# Mutating a nanobody against chorismate mutase

The target was chorismate mutase from Bacteroidia, possibly a single domain of it: MKLTDPKECISAEEIRNQIDKIDKQIIALYGERHKYVEEIVRFKDDEEGIIAHDRKKQVISDRRKWAEENGLDAGTFEKMYQILIENNIKRELELLKKKKSGII

The starting nanobody, numbered sequentially rather than by an antibody scheme: QVQLQESGGGLVQPGGSLRLSCAASGFTISEYDMSWVRQAPGEGREWVSDIFSVTSIIFYADSVKGRFTIARDNVKNTLYLLMDSLKSDDTAVYYCARFDWSDDSDDLDDSIHWGQGTQVTVSS

A model of the two together, with the target as the first chain:
């Protein structure tokens, strides 16, 4: 990915274009991540395995730490990953129902 | 100071109904993930229902789906568990739990503030 150094950008439009390039890659990686979110249901037999409070704690704790290590706000990433995890759990519960009923 | 006070438990016949309340003080309940958790004598804790703060998505344990309803009243700062079609297997102490995911520990228990619990007894 070719990016212009932030200090070498000469306009707000040029800055916005670099951010757009980065955000496209971030979203593509979240798309890849989502494939694993769905696939893990093959290894889960019940809702307890999907609604895993211990795992949610671990995921959020790590993302808070990783955000800080990169000069980012831990609280922001805490909220972002709460949204992701909560929606991932919802999707996995839908897939678990289909698995148990023989649809998948 | 964070406080959670459960009430509304009691003795009820099978098929009966109860409404549990969890009055929260020291924080705004809509800002935190909240749960009802129960513990029967001599058994581990069972997560009954969750209501998530950011998305407001609600989950129920399979054992209570269709019979129990979790609800938040943000004006009263109170969490509810509406329990219908009660069974003897529902006999337990019911706890309100608040999650604070900002805790630095890796231990889930350090992220939870528990209420004192309220006893629900279902017997004929």
């Amino acid at each position: 990915m070719k990016l212009t150094d932030p200090k070498e950008c000469i306009s707000a439009e040029e800055i916005r274009n670099q951010i757009d390039k980065i955000d496209k890659q971030i979203i593509a990686l979240y798309g890849e991540r989502h494939k694993y979110v769905e696939e893990i249901v093959r290894f889960k037999d019940d809702e307890e395995g999907i609604i895993a409070h211990d795992r949610k704690k671990q995921v959020i704790s790590d993302r808070r730490k990783w955000a800080e290590e990169n000069g980012l706000d831990a609280g922001t990433f805490e909220k972002m990953y709460q949204i992701l995890i909560e929606n991932n759990i919802k999707r996995e519960l839908e897939l678990l129902k289909k698995k148990k009923s023989g649809i998948i | 100071q964070v406080q959670l006070q459960e009430s509304g438990g009691g003795l009820v016949q099978p098929g009966g109904s109860l409404r549990l309340s969890c009055a929260a003080s020291g924080f705004t309940i809509s800002e935190y993930d909240m749960s009802w958790v129960r513990q029967a004598p001599g058994e581990g804790r069972e997560w009954v229902s969750d209501i998530f703060s950011v998305t407001s998505i609600i989950f129920y344990a399979d054992s209570v789906k269709g019979r129990f309803t979790i609800a938040r009243d943000n004006v009263k700062n109170t969490l509810y568990l509406l329990m219908d079609s009660l069974k003897s297997d529902d006999t337990a102490v019911y706890y309100c739990a608040r999650f604070d995911w900002s805790d630095d520990s890796d231990d889930l228990d350090d992220s939870i503030h528990w209420g004192q619990g309220t006893q629900v007894t279902v017997s004929s």

All structures and binding effects described here were predicted by computation, not measured.

## The CDR2 and CDR3 contacts

The first design, Phe52Met/Ile57Thr in the nanobody's CDR2, left predicted binding essentially unchanged. Methionine lay against target Glu86 as phenylalanine had, while position 57 traded contact with Glu86 for a hydrogen bond to target Lys90. The starting sequence remained the current lead.

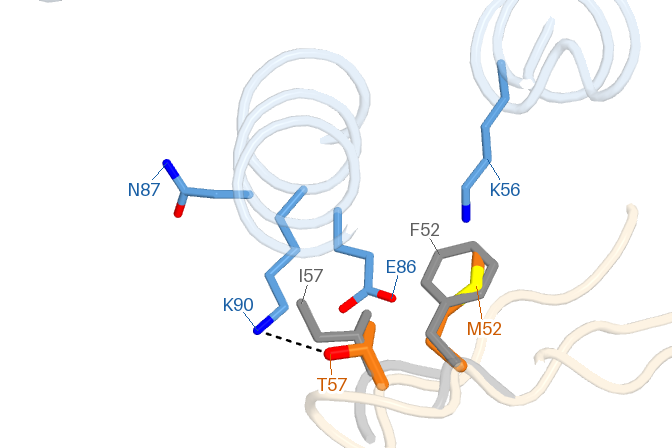
Ile57Thr and Phe52Met, with old side chains gray, new ones orange, and target residues, including Glu86 and Lys90, blue. Only one of the repeated predictions is pictured each time, with dashes for its possible hydrogen bonds; the discussion ignores those that don't recur across predictions.

Ser105Ala/Asp106Ile, in CDR3, also made little difference to predicted binding and was not kept. Position 105 bonded to target Lys57 through its backbone, which alanine could do equally well. Isoleucine gave up a salt bridge to target Lys65, suggesting that this pairing was dispensable.

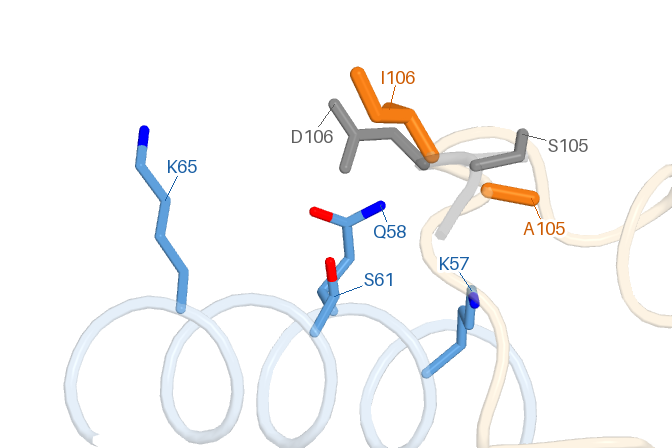
Asp106Ile and Ser105Ala near target Lys57, Ser61 and Lys65.

## Position 59 and its neighbours in CDR2

Phe59Trp/Asp103Gln improved predicted binding and became the current lead. Phe59 had touched target Ile51, Ile89, Lys90 and Leu93; tryptophan kept Ile51, reached Glu48 and hydrogen-bonded to Glu47. Gln103 lost the salt bridge to target Lys57 but retained the backbone bond. Either mutation could have supplied the gain.

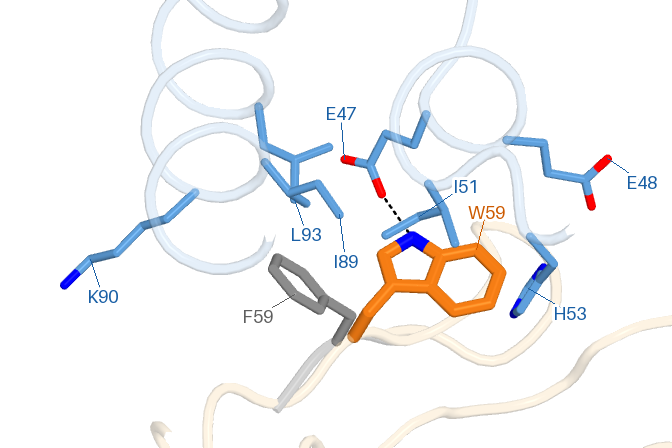
Phe59Trp among target Glu47, Glu48, Ile51, Ile89 and Leu93.

With Thr55Ser/Trp59Phe, predicted binding was reduced. Serine preserved threonine's hydrogen bonds to target Glu86, whereas phenylalanine, lacking a ring NH, lost the bond to target Glu47. That pointed toward position 59, without isolating it.

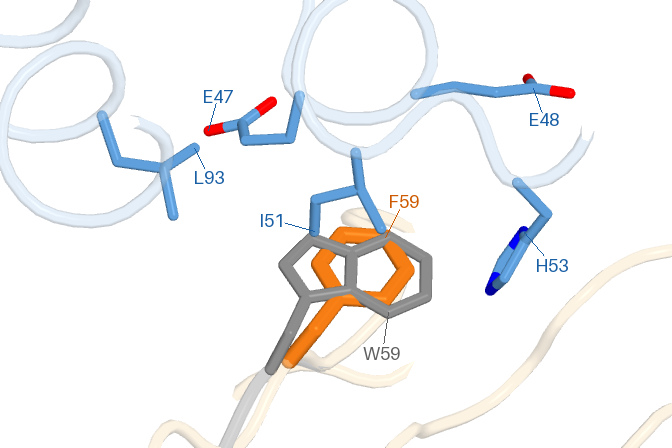
Trp59Phe beside target Glu47, Glu48 and Ile51.

Phe52Met/Val54Tyr/Trp59Leu/Ser102Gly improved predicted binding, and all four mutations passed into the current lead. Leu59 gave up tryptophan's hydrogen bond but reached target Ile50, Ile51, Ile89 and Leu93, a hydrophobic patch plausibly suited to a branched aliphatic side chain. The nanobody's Trp47 gained contacts with target Glu47, Glu48 and Ile51.

Met52 kept its predecessor's partners, and Tyr54 stayed on target Ile83 while adding a backbone bond to Glu86. Where Ser102 had only grazed target Arg64 and Glu78, glycine made a backbone bond to Glu78, perhaps through its greater conformational freedom. No single mutation could be credited.

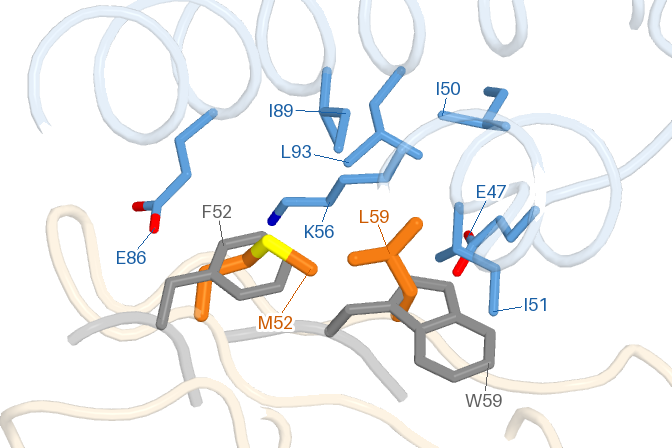
Trp59Leu and Phe52Met with target Ile50, Ile51, Glu86, Ile89 and Leu93.

## The loops facing target Glu86 and Lys57

Met52Phe/Gly102Ser/Gln103Asp/Asp107Ser sharply reduced predicted binding. Positions 52, 103 and 107 kept their contacts, but Ser102 lost the backbone bond to target Glu78, and nanobody Trp47 left target Glu47 and Glu48. Those losses may have contributed.

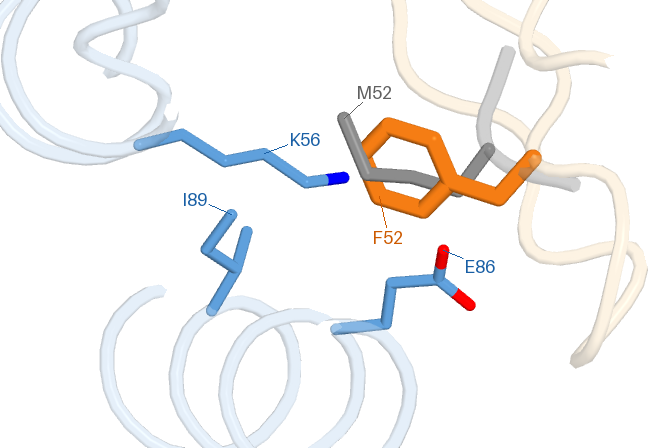
Met52Phe beside target Lys56, Glu86 and Ile89.

For Met52Phe/Leu59Phe/Leu108Ile/Ser111Gly, the reduction in predicted binding was also large. Phe59 lost target Ile50, Ile89 and Leu93. Ile108 no longer rested against target Lys57, and Gly111 lacked the hydroxyl to bond with it, so both loops may have paid a price.

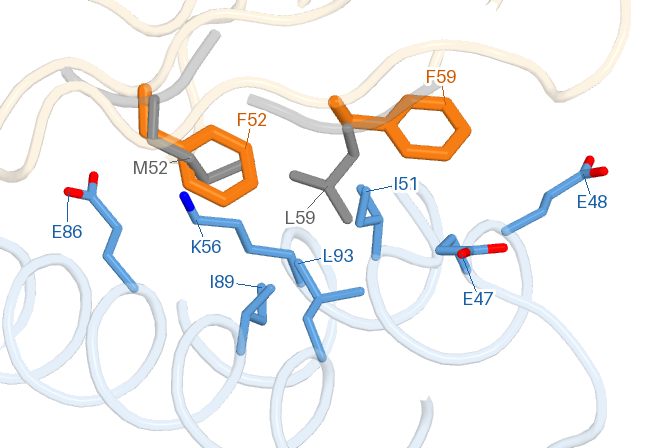
Leu59Phe and Met52Phe with target Glu47, Ile51, Glu86 and Ile89.

Ile57Thr/Gln103Thr left predicted binding about level, and the current lead stood. Thr57 only brushed target Lys90, which isoleucine had lain against, while Thr103 replaced the backbone bond to target Lys57 with another hydrogen bond to it.

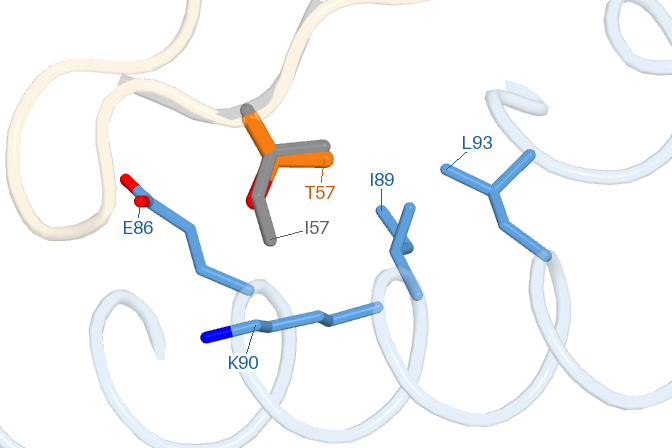
Ile57Thr near target Glu86, Ile89, Lys90 and Leu93.

The next design, Met52Phe/Tyr54Val/Leu59Phe/Gly102Ser, greatly reduced predicted binding. Positions 52 and 54 kept their partners. Phe59 held target Ile89 and Leu93 this time but lost Ile50 and Ile51, as though the flat ring could not cover the whole patch. Position 102's bond to target Glu78 also disappeared, as did nanobody Trp47's contacts around target Glu47.

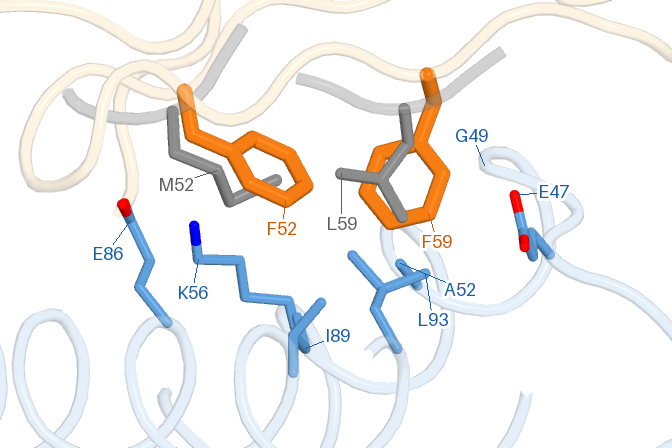
Leu59Phe and Met52Phe with target Glu47, Gly49, Glu86, Ile89 and Leu93.

After Gln103Thr/Asp107Asn, predicted binding was practically unchanged, and neither mutation was kept. Thr103 retained the backbone bond to target Lys57 and added a further hydrogen bond without evident benefit. Position 107 stayed at the fringe of the interface, charged or not.

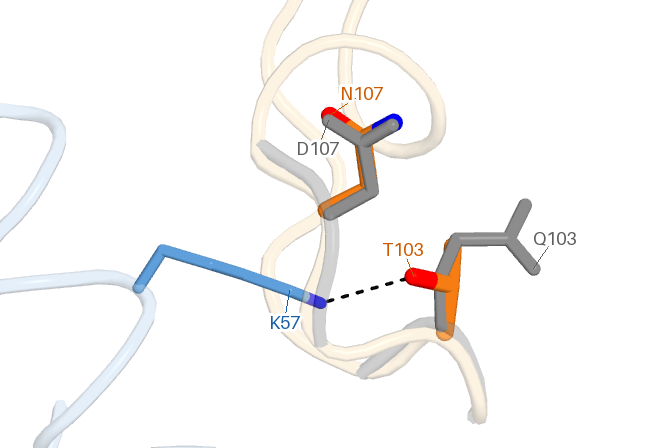
Gln103Thr and Asp107Asn around target Lys57.

Tyr54Phe/Ile57Asp/Asp106Thr/Asp107Ser reduced predicted binding. Phe54 kept tyrosine's contacts and added target Gln82, Asp57 still touched target Lys90, and positions 106 and 107 remained peripheral. Placing a carboxylate near target Glu86 may have been unfavorable; nanobody Ser53 also lost its backbone bond to that residue.

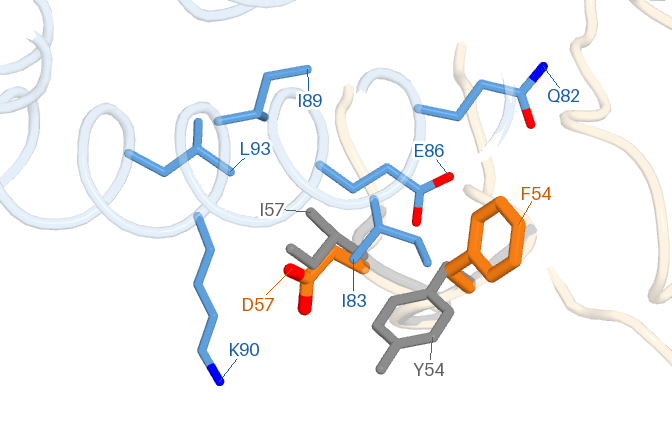
Tyr54Phe and Ile57Asp beside target Gln82, Ile83, Glu86 and Lys90.

## CDR3 between target His53 and Glu78

Phe99His/Leu108Asn reduced predicted binding severely. In the current lead, Phe99 lay against target His53, and Leu108 against His53, Asp54 and Lys57. Polar replacements may have spoiled this packing, but the complex could not be modelled reliably, leaving the new contacts unknown.

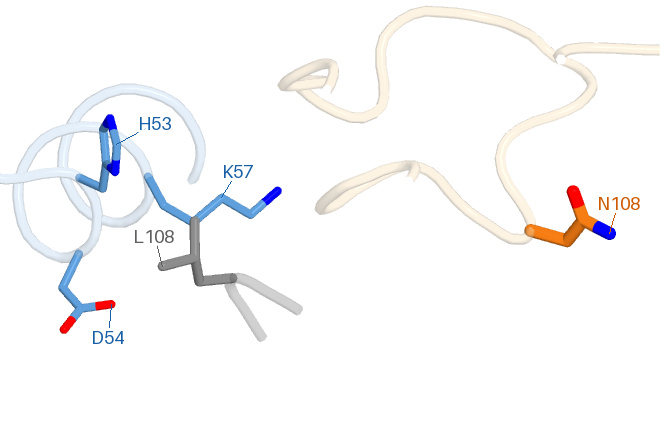
Leu108Asn, laid onto the current lead's pose, near target His53, Asp54 and Lys57.

With Ser35Phe/Gly102Tyr, predicted binding was again much reduced, and no dependable binding geometry emerged. Ser35, in CDR1, had only skimmed target His53, while Gly102 had bonded to target Glu78. A bulky ring at either site could have crowded the interface.

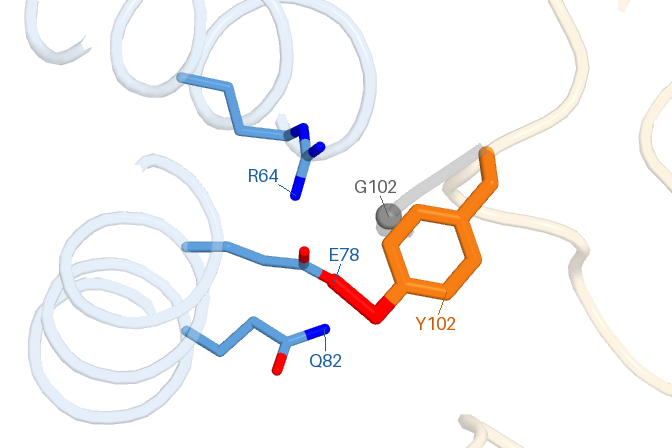
Gly102Tyr with target Arg64, Glu78 and Gln82.

Gly102Pro/Asp107Glu likewise brought a large reduction in predicted binding and an uncertain placement. Proline restricts the backbone and has no amide hydrogen, so it may have disrupted the bond to target Glu78. That seemed likelier than an effect of the conservative change at peripheral position 107.

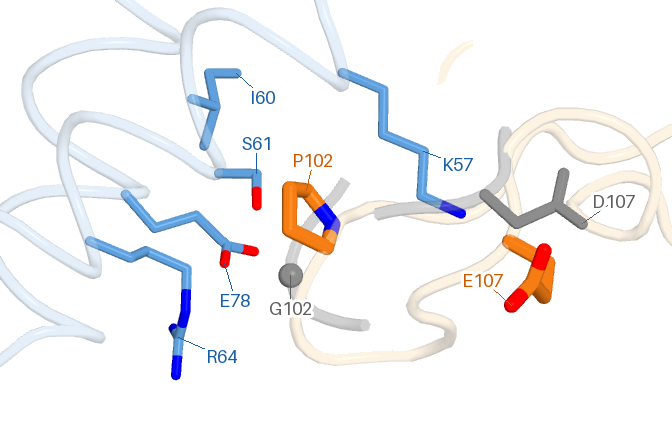
Gly102Pro and Asp107Glu with target Lys57, Arg64 and Glu78.

## CDR2 along target Glu86 and Lys90

Thr55Arg/Ile57Thr improved predicted binding, making this design the current lead. Arg55 gave up threonine's side-chain bond to target Glu86, kept the backbone bond, and lay against target Lys90 despite their like charges. Thr57 now bonded to Glu86 through both backbone and side chain, and nanobody Ser56 bonded there in place of Ser53. Ile57Thr had appeared twice without a gain, so the benefit probably came from Arg55 or from the pairing.

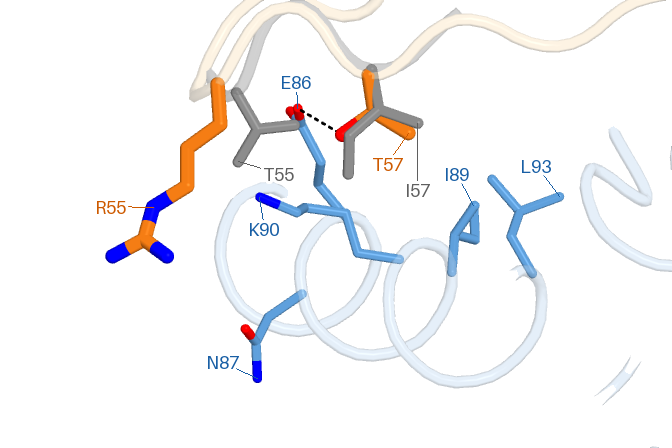
Ile57Thr and Thr55Arg along target Glu86, Asn87 and Lys90.

Tyr54Phe/Thr57Leu strongly reduced predicted binding. Phe54 retained its backbone bond to target Glu86. Leu57 added contacts with target Ile89 and Leu93, but the bonds from nanobody positions 56 and 57 to Glu86 vanished. Extra hydrophobic contact apparently could not replace that polar network, although losing tyrosine's hydroxyl may also have mattered.

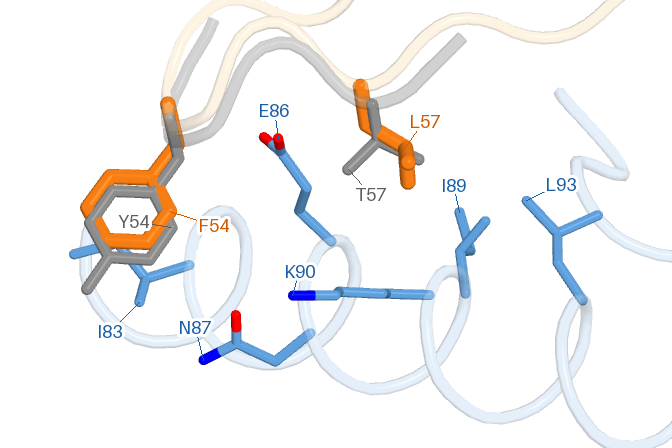
Thr57Leu and Tyr54Phe beside target Ile83, Glu86, Ile89 and Leu93.

## The surface around target Ile51, and CDR3

Under Met52Phe/Gly102Ser/Asp106Gly/Asp107Ser, predicted binding was reduced. Phe52 matched methionine's contacts, and positions 106 and 107 stayed marginal. Ser102 bonded through its backbone to target Arg64 instead of Glu78, and nanobody Asp104 gained a salt bridge to Arg64. These gains may not have offset the losses, which included nanobody Asp62's bridge to target Lys100.

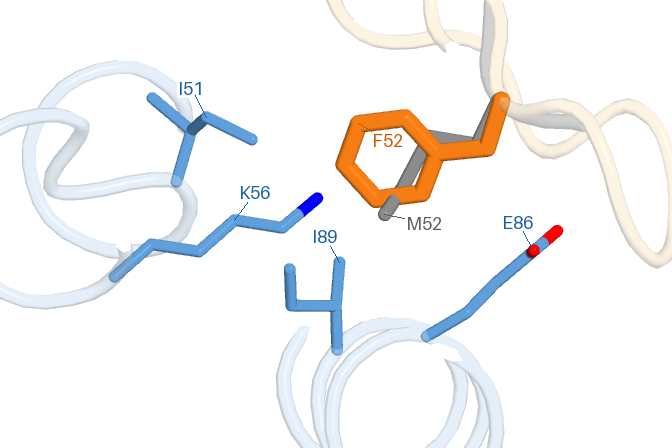
Met52Phe with target Ile51, Lys56, Glu86 and Ile89.

Leu59Phe/Gln103Ala produced a steep reduction in predicted binding. Alanine kept the backbone bond to target Lys57, whereas Phe59 lost target Ile50, Ile89 and Leu93, and nanobody Trp47 again left target Glu47, Glu48 and Ile51. Position 59 was thus the likelier cause.

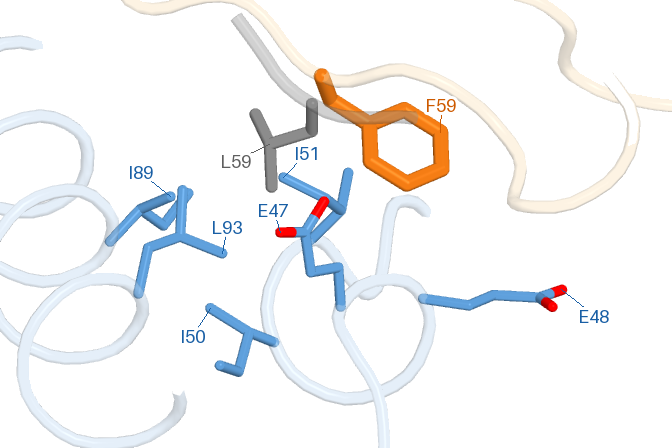
Leu59Phe among target Glu47, Ile50, Ile51, Ile89 and Leu93.

## The whole interface

The best design carried Phe52Met/Val54Tyr/Thr55Arg/Ile57Thr/Phe59Leu/Ser102Gly/Asp103Gln. Its predicted binding was greatly improved over the start, and its interface was modelled with confidence.

Its sequence: QVQLQESGGGLVQPGGSLRLSCAASGFTISEYDMSWVRQAPGEGREWVSDIMSYRSTILYADSVKGRFTIARDNVKNTLYLLMDSLKSDDTAVYYCARFDWGQDSDDLDDSIHWGQGTQVTVSS

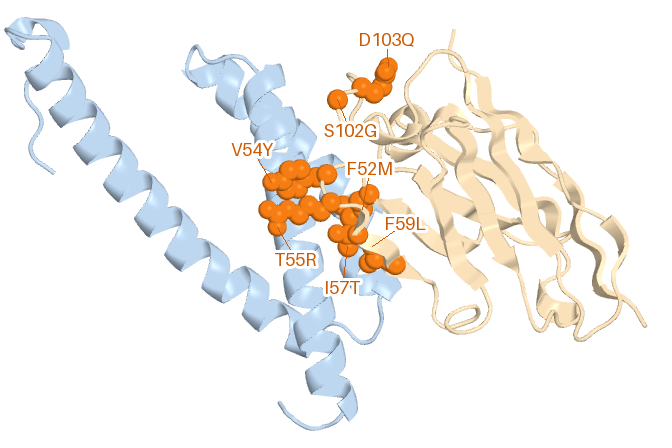
The final complex, with the target pale blue, the nanobody pale orange and side chains differing from the start as orange spheres.

In CDR2, the predictions favored leucine at 59, spanning target Ile50, Ile51, Ile89 and Leu93, with flexible Met52 nearby. They also favored backbone bonds from positions 54 to 57 to target Glu86, with Tyr54 against target Ile83 and hydroxyl-bearing Thr57 paired with Arg55.

In CDR3, they favored glycine at 102 by target Glu78, and hydrophobic Phe99 and Leu108 around target His53, alongside the never-mutated Trp101. Nanobody positions 103 and 105 held target Lys57 mainly through backbone bonds and, like 106 and 107, appeared more tolerant.

The predictions disfavored designs with phenylalanine replacing Leu59, anything tried in place of Gly102, polar residues at 99 and 108, or Phe54 combined with aspartate or leucine at 57. Because mutations always came in groups, each of these preferences remained an inference.